The target was the Cupin type-2 domain-containing protein from Symbiobacterium thermophilum.

Target sequence: MQVQLIRSPKPTADGVSVEMIHSCQDMRVLLIQLSPGGEVPLATSSSSVSLQVVSGRCELVAGCEWVAAAAGTIWFYPPGEPFGVRATGEPATVLATYAPRP

Starting nanobody, numbered sequentially along the chain: DVQLVESGGGLVQAGGSLRLSCAASGFTFGDGTMYWGRQAPGKGREWVSGITDSGSGAAYASSVKGRFTISRDNAKNTLYLQMNNLKPEDTALYYCVKVTSTFDEEELTISYYYYWGQGTQVTVSS

Co-folded model of the target and the binder:
Amino acid sequence: MQVQLIRSPKPTADGVSVEMIHSCQDMRVLLIQLSPGGEVPLATSSSSVSLQVVSGRCELVAGCEWVAAAAGTIWFYPPGEPFGVRATGEPATVLATYAPRP
Amino acid sequence: DVQLVESGGGLVQAGGSLRLSCAASGFTFGDGTMYWGRQAPGKGREWVSGITDSGSGAAYASSVKGRFTISRDNAKNTLYLQMNNLKPEDTALYYCVKVTSTFDEEELTISYYYYWGQGTQVTVSS
């Protein structure tokens, strides 16, 4: 059993921090912390992906567009569906979960 | 070294079409996400459209969705942007970008690296 505490975003020179906070055969979890202008580029996965907006506001990809997403939402992407994360006006924290591990 | 060379820009009347190409060469980090950006005179850079490594996923800025189509041919290492129903507001230097990533086993972090082309000018007259 492993416990991670998600606190305030840490600053980065590139506006984005992506840490692998858990990985096992059945899942992988990435902690994404963004300053304004930061981005996780558009990608697809062979795994199912969820993106949970933990704090702040950001844009996620839906319907082949970047759309606004707010804290308290969780977005689900089946295998092959494009996803991405970017911050435009304020910092954001997003938790990305892959099932299974990609 | 990765090199990105754009072509296909020019002068076109509003309502017209252009097709941009971006040829990638040099040793690369394998397949990666690519996108088109643009920069109008006196303005910052704007993300226009992106496409995943296989070409299976694409996304567009709201200002171009329905008018522009991104595609790639991985056998030819070429990225394309079909631009239809062009407007004067589309006037800009258009450049392609290749994104690669690395994973740091010690820090357990992913880093992204961006490679930029020089751009091709698109001018849309009213």

All structures and outcomes here were computed, and none was checked by experiment.

The first mutant made two replacements in the nanobody's CDR2, G57K and A58N. Both original residues grazed target L42 and P82, and A58 also brushed target C64. The pair was strongly disfavored by the calculation, so the starting design remained the reference, the best design so far. No reliable binding pose emerged. Larger side chains may have disturbed the loop in this sequence context, but neither could be blamed individually.

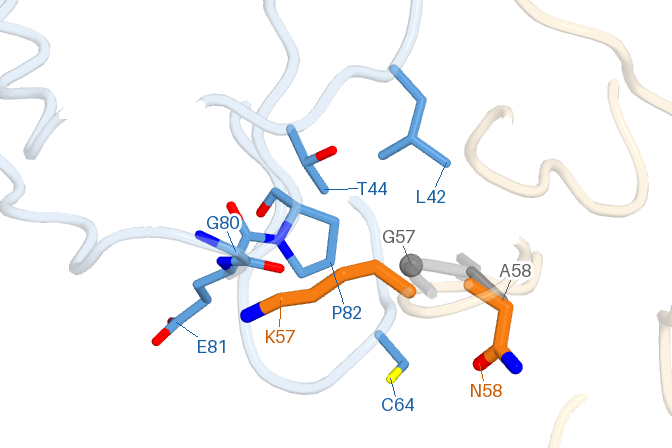
G57K and A58N are overlaid on the reference pose near target L42, C64 and P82, with old side chains gray, new ones orange and target residues blue. Each close-up shows one of several predicted models, with close polar atoms joined by dashes; the discussion ignores those that don't recur across predictions.

The next mutant combined G57K and A58N with A59V, at an alanine that rested against target L42 and C64. Computed binding went far down, and the reference was kept. The nanobody again could not be placed with confidence, so adding valine had not rescued the other two replacements.

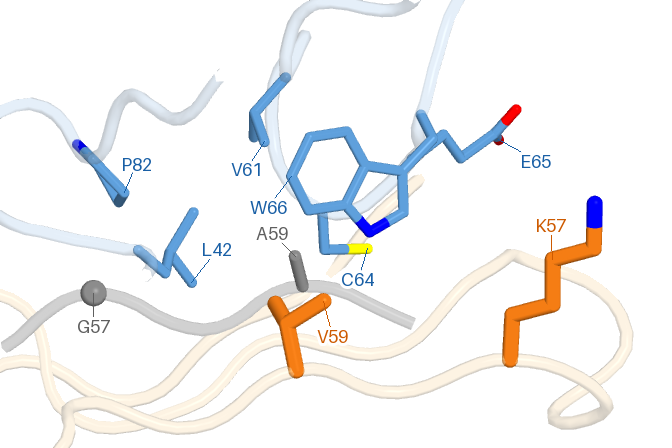
A59V and G57K are shown with target L42, V61, C64, W66 and P82.

T33V in CDR1 was paired with A58M. Binder T33 lay against target L42 and hydrogen-bonded to its backbone, whereas A58 made only glancing contacts. This mutant was predicted to weaken binding greatly and was dropped. Its pose was uncertain. Valine resembles threonine in shape but has no hydroxyl, so a lost hydrogen bond was a plausible cause, although the methionine could have contributed.

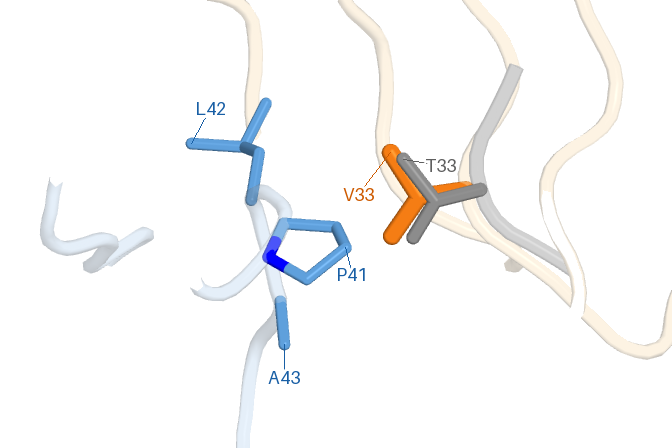
T33V is overlaid on the reference pose beside target P41, L42 and A43.

S54I and A59V were then tried together in CDR2. Binder S54 had no persistent target contact, while A59 touched target L42 and C64. The calculation favored this mutant, which became the reference.

V59 kept both contacts and also reached target V61, E65 and W66, suggesting that its branched side chain filled a largely hydrophobic patch better than alanine. Binder Y35 gained a hydrogen bond to the backbone of target L42, and framework W47 traded its contact with target W66 for packing and a hydrogen bond with target E39. I54 made no lasting contact, which left valine the likelier contributor, though its effect was not isolated.

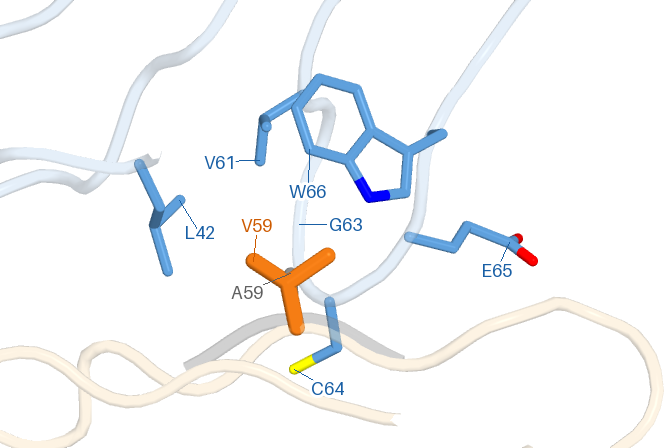
A59V is shown among target L42, V61, C64, E65 and W66.

Y35G, T52V and L108Q changed one residue in each CDR. Binder Y35 touched target L42 and hydrogen-bonded to its backbone, T52 lay along target L42, A43 and T44, and L108 shared a backbone hydrogen bond with target M20. Computed binding went down, and the reference stood.

Q108 preserved the backbone bond, and V52 kept its neighbors while adding target P82. G35, however, no longer held the target, and binder W47 lost its interactions with target E39. Removing the tyrosine's ring and hydroxyl was the most plausible source of the loss.

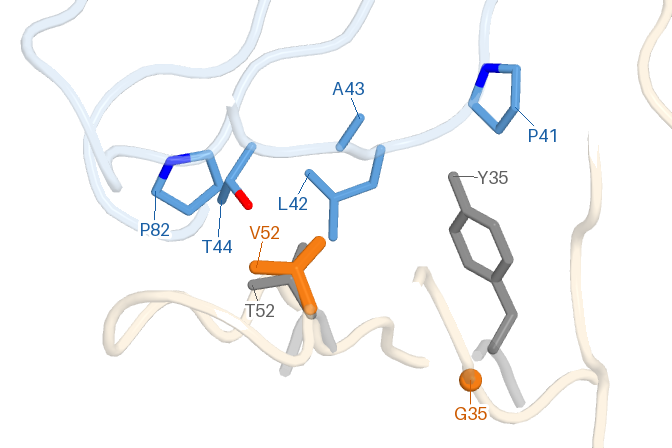
T52V and Y35G are shown with target P41, L42, A43, T44 and P82.

Another mutant carried T33I, I51V and V59Y. All three original residues met target L42: T33 through packing and a hydrogen bond, I51 only marginally, and V59 as part of the patch extending to target W66. The combination was predicted to impair binding severely and was set aside. No dependable pose was found. Isoleucine could not supply the threonine's hydrogen bond, and tyrosine may have been too large for the valine's site.

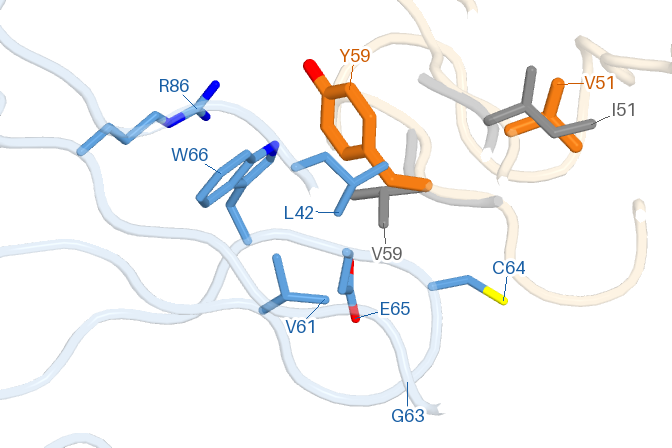
V59Y and I51V are overlaid on the reference pose near target L42, V61, C64 and W66.

In CDR3, V99A was combined with E107W. Binder V99 sat against target P41, and E107 had no regular partner on the target. The calculation heavily disfavored the pair, leaving the reference unchanged. With no trustworthy pose, the cause remained open: alanine may have given up useful hydrophobic contact with the proline, or the bulky tryptophan may have altered the loop.

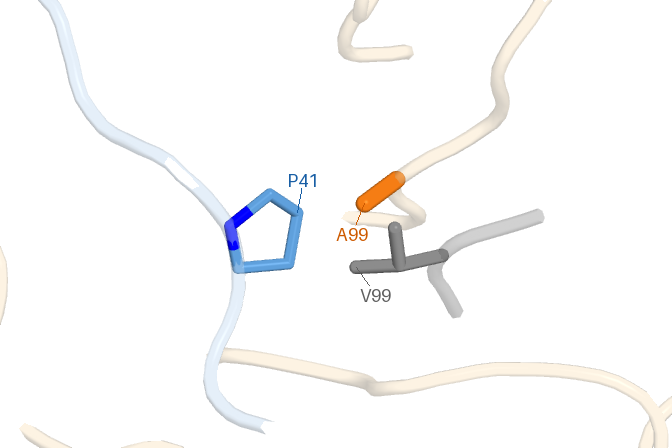
V99A is shown next to target P41.

S56G, A58N and F103E came next. Binder S56 had no steady contact, A58 skimmed target C64, and F103 in CDR3 leaned on target M20. Computed binding went up, and all three replacements passed into the reference.

E103 formed a salt bridge with target R28, exchanging a hydrophobic contact for a pairing of opposite charges that may explain the gain. G56 and N58 added no contacts, though they could have influenced the shape of CDR2. Elsewhere, binder V59 reached target P82, and binder T109 lost touch with target E19.

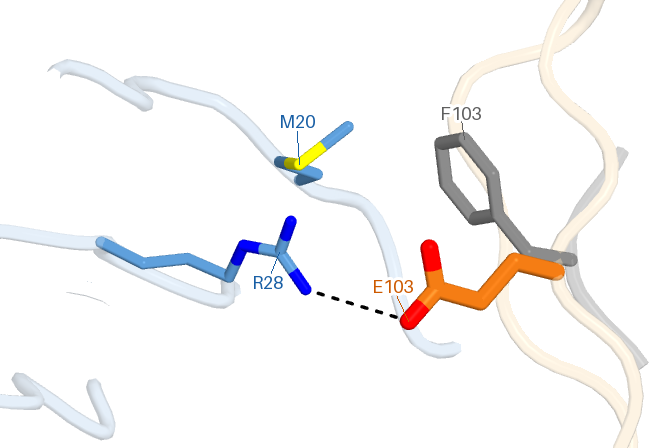
F103E is shown with target M20 and R28.

The following mutant contained I54S, V59Y and E103Y. In the reference, binder I54 now touched target T44, V59 occupied the patch around target L42 and W66, and E103 paired with target R28. Binding was predicted to weaken sharply, so none of these was retained. The model could not settle on a pose. Tyrosine at 103 could not form the salt bridge and serine offered less packing surface, while a second setback involving Y59 was consistent with crowding there.

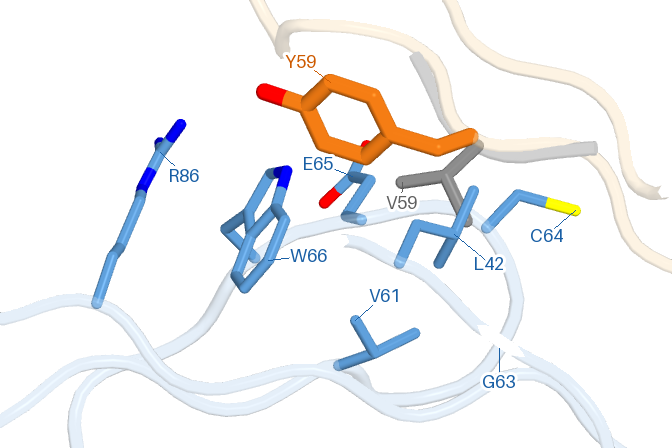
V59Y is overlaid on the reference pose among target L42, V61, C64, E65 and W66.

G57K was revisited alongside L108N and Y113K. Binder G57 lightly touched target T44 and P82, L108 had both packing and a backbone hydrogen bond with target M20, and Y113 had no stable contact. These replacements were predicted to strengthen binding, and the mutant became the reference.

K57 lay against target C64 and P82, probably using the hydrocarbon stretch of its side chain. N108 lost the packing but kept the backbone bond, and K113 made no regular contact. The added CDR2 packing was a plausible source of the gain. K57 and N58 had fared badly together in the starting design, so their effect apparently depended on the surrounding sequence.

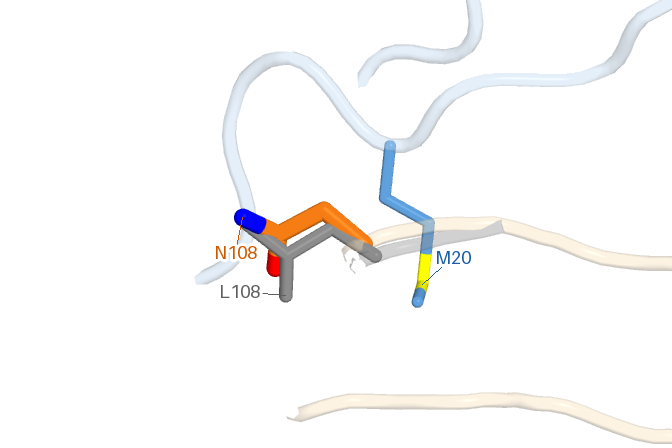
L108N is shown beside target M20.

N58A and V59A restored two original alanines, accompanied by N108E. Binder N58 only brushed target C64, V59 contacted target L42, V61, C64, E65, W66 and P82, and N108 bonded to the backbone of target M20. Computed binding fell steeply, and the reference was retained.

A58 and E108 made the same contacts as their predecessors, but A59 reached only target L42 and C64. Binder Y35 lost its packing against target L42, and target T44 lost binder I54 while gaining binder K57. An underfilled patch at position 59 was the likeliest explanation, although the new charge at 108 could also have mattered.

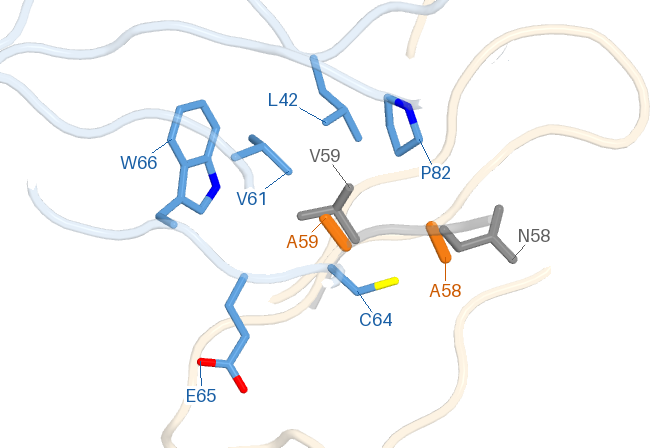
V59A and N58A are shown with target L42, V61, C64, E65, W66 and P82.

T33Y, N58V and V59M were tested as a group. Binder T33 supplied a hydrogen bond to target L42, N58 sat at the edge of target C64, and V59 filled the adjoining patch. The calculation strongly disfavored this mutant, and it was discarded. It yielded no credible pose. Tyrosine would place its hydroxyl much farther out than threonine did, and the longer, flexible methionine may have fitted less well than compact valine.

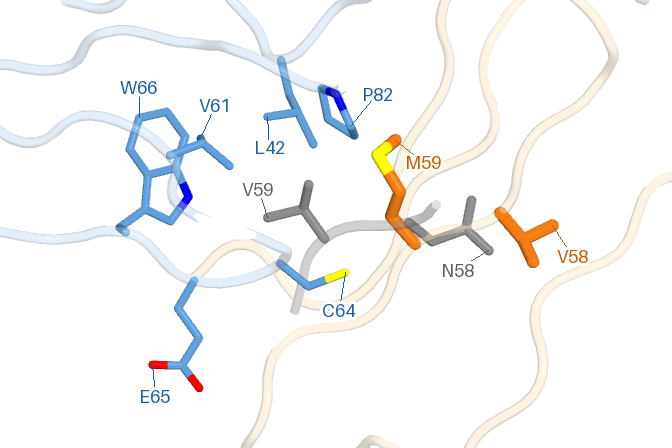
V59M and N58V are shown near target L42, V61, C64, W66 and P82.

A further mutant brought together G50S, G55F and I110L. Binder G50 scarcely met target L42, and G55 had no consistent contact. Binder I110 shared a backbone hydrogen bond with target V18 and nestled against target V18, M20 and L30. The set was predicted to impair binding greatly, so the reference stayed. No pose was reliable enough to show why. Leucine's different branching might have suited that hydrophobic surface poorly, or replacing the glycines might have strained CDR2.

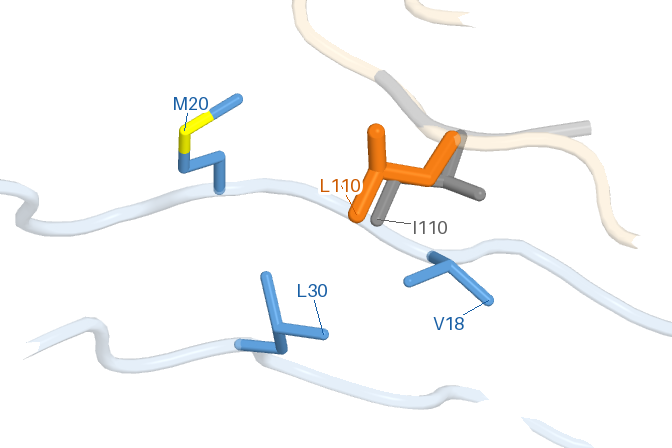
I110L is shown with target V18, M20 and L30.

I110L was also paired with I54S. Binder I110 held the hydrophobic surface just described, while I54 touched target T44 and S45 and hydrogen-bonded to T44 through its own backbone. Computed binding dropped a long way, and neither replacement was kept. The binding geometry was again unresolved. Each replacement had now appeared in two unfavorable mutants, suggesting that one or both isoleucines mattered, but neither had been changed alone.

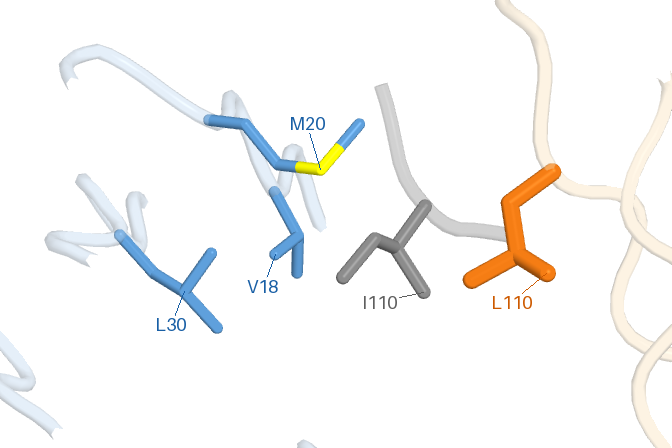
I110L is overlaid on the reference pose beside target V18, M20 and L30.

T52Y and G55P in CDR2 were joined by Y112L in CDR3. Binder T52 lay along target L42, A43 and T44 and hydrogen-bonded to T44, G55 lacked a steady partner, and Y112 covered target V40 and P41. The mutant was disfavored by a wide margin in the calculation and was not adopted. In the absence of a clear pose, possible causes included crowding at 52, a proline-restricted backbone at 55 and lost aromatic packing at 112.

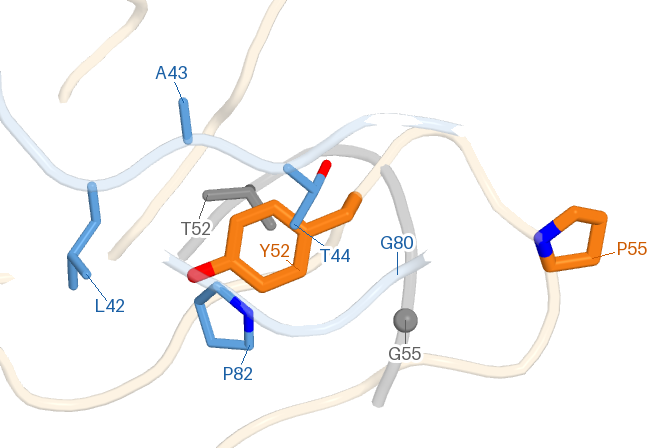
T52Y and G55P are shown near target L42, A43, T44, G80 and P82.

D53I, G55D and D104V removed two aspartates and introduced another. Binder D53 grazed target T44, D104 grazed target M20, and G55 had no sustained contact. Together they were predicted to weaken binding substantially, and the reference held. No convincing pose emerged, and the sparse original contacts did not explain the loss. A change in loop conformation was one possibility, since every mutant that replaced G55 fared poorly.

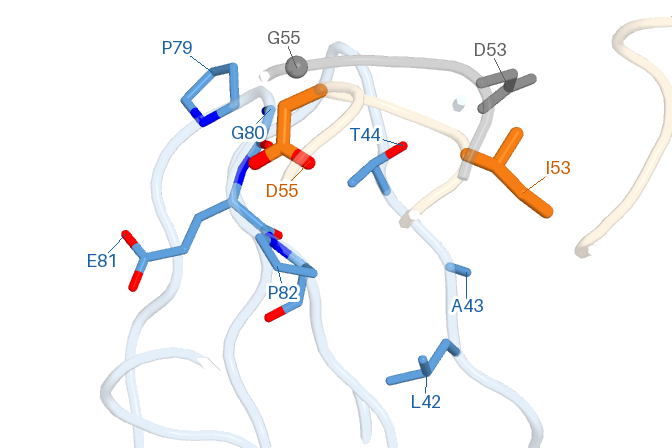
D53I and G55D are overlaid on the reference pose near target T44, G80, E81 and P82.

The best design overall carried S54I, S56G, G57K, A58N, A59V, F103E, L108N and Y113K. It was strongly favored over the starting nanobody by the calculation, and its interface was predicted with confidence.

Final sequence: DVQLVESGGGLVQAGGSLRLSCAASGFTFGDGTMYWGRQAPGKGREWVSGITDIGGKNVYASSVKGRFTISRDNAKNTLYLQMNNLKPEDTALYYCVKVTSTEDEEENTISYKYYWGQGTQVTVSS

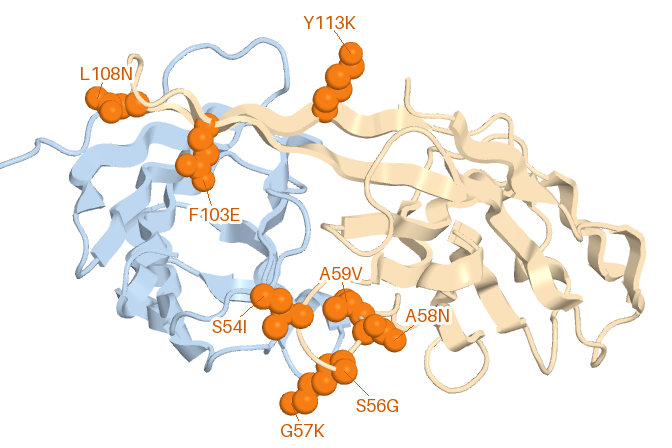
The whole final complex is shown with the target pale blue, the binder pale orange and the side chains that differ from the start as orange spheres.

For this target, the predictions favored a binder that surrounded target L42 with close packing and hydrogen bonds. Binder T33 and Y35 offered hydroxyls to that residue's backbone, while a compact, branched valine at 59 filled the patch it formed with target V61, C64 and W66. Nearby, a small polar T52 and a hydrophobic I54 engaged target T44, and the long side chain of K57 reached target P82. The framework contributed too, with W47 bonding to target E39, the Y60 backbone to target C64, and K65 forming a salt bridge with target E65.

In CDR3, the predictions favored an acidic residue at 103 facing target R28, isoleucine at 110 against target V18, M20 and L30, and V99, Y112 and Y114 around target P41. Binder positions 108 and 110 made backbone hydrogen bonds to the target strand bearing M20 and V18, and the bond at 108 survived several different side chains. The changes to avoid were bulky or nonpolar replacements at 33, loss of the tyrosine at 35, alanine or large residues at 59, leucine at 110, serine in place of I54 and replacement of G55. Because every mutant combined replacements, these predicted preferences were best read in the context of the surrounding sequence.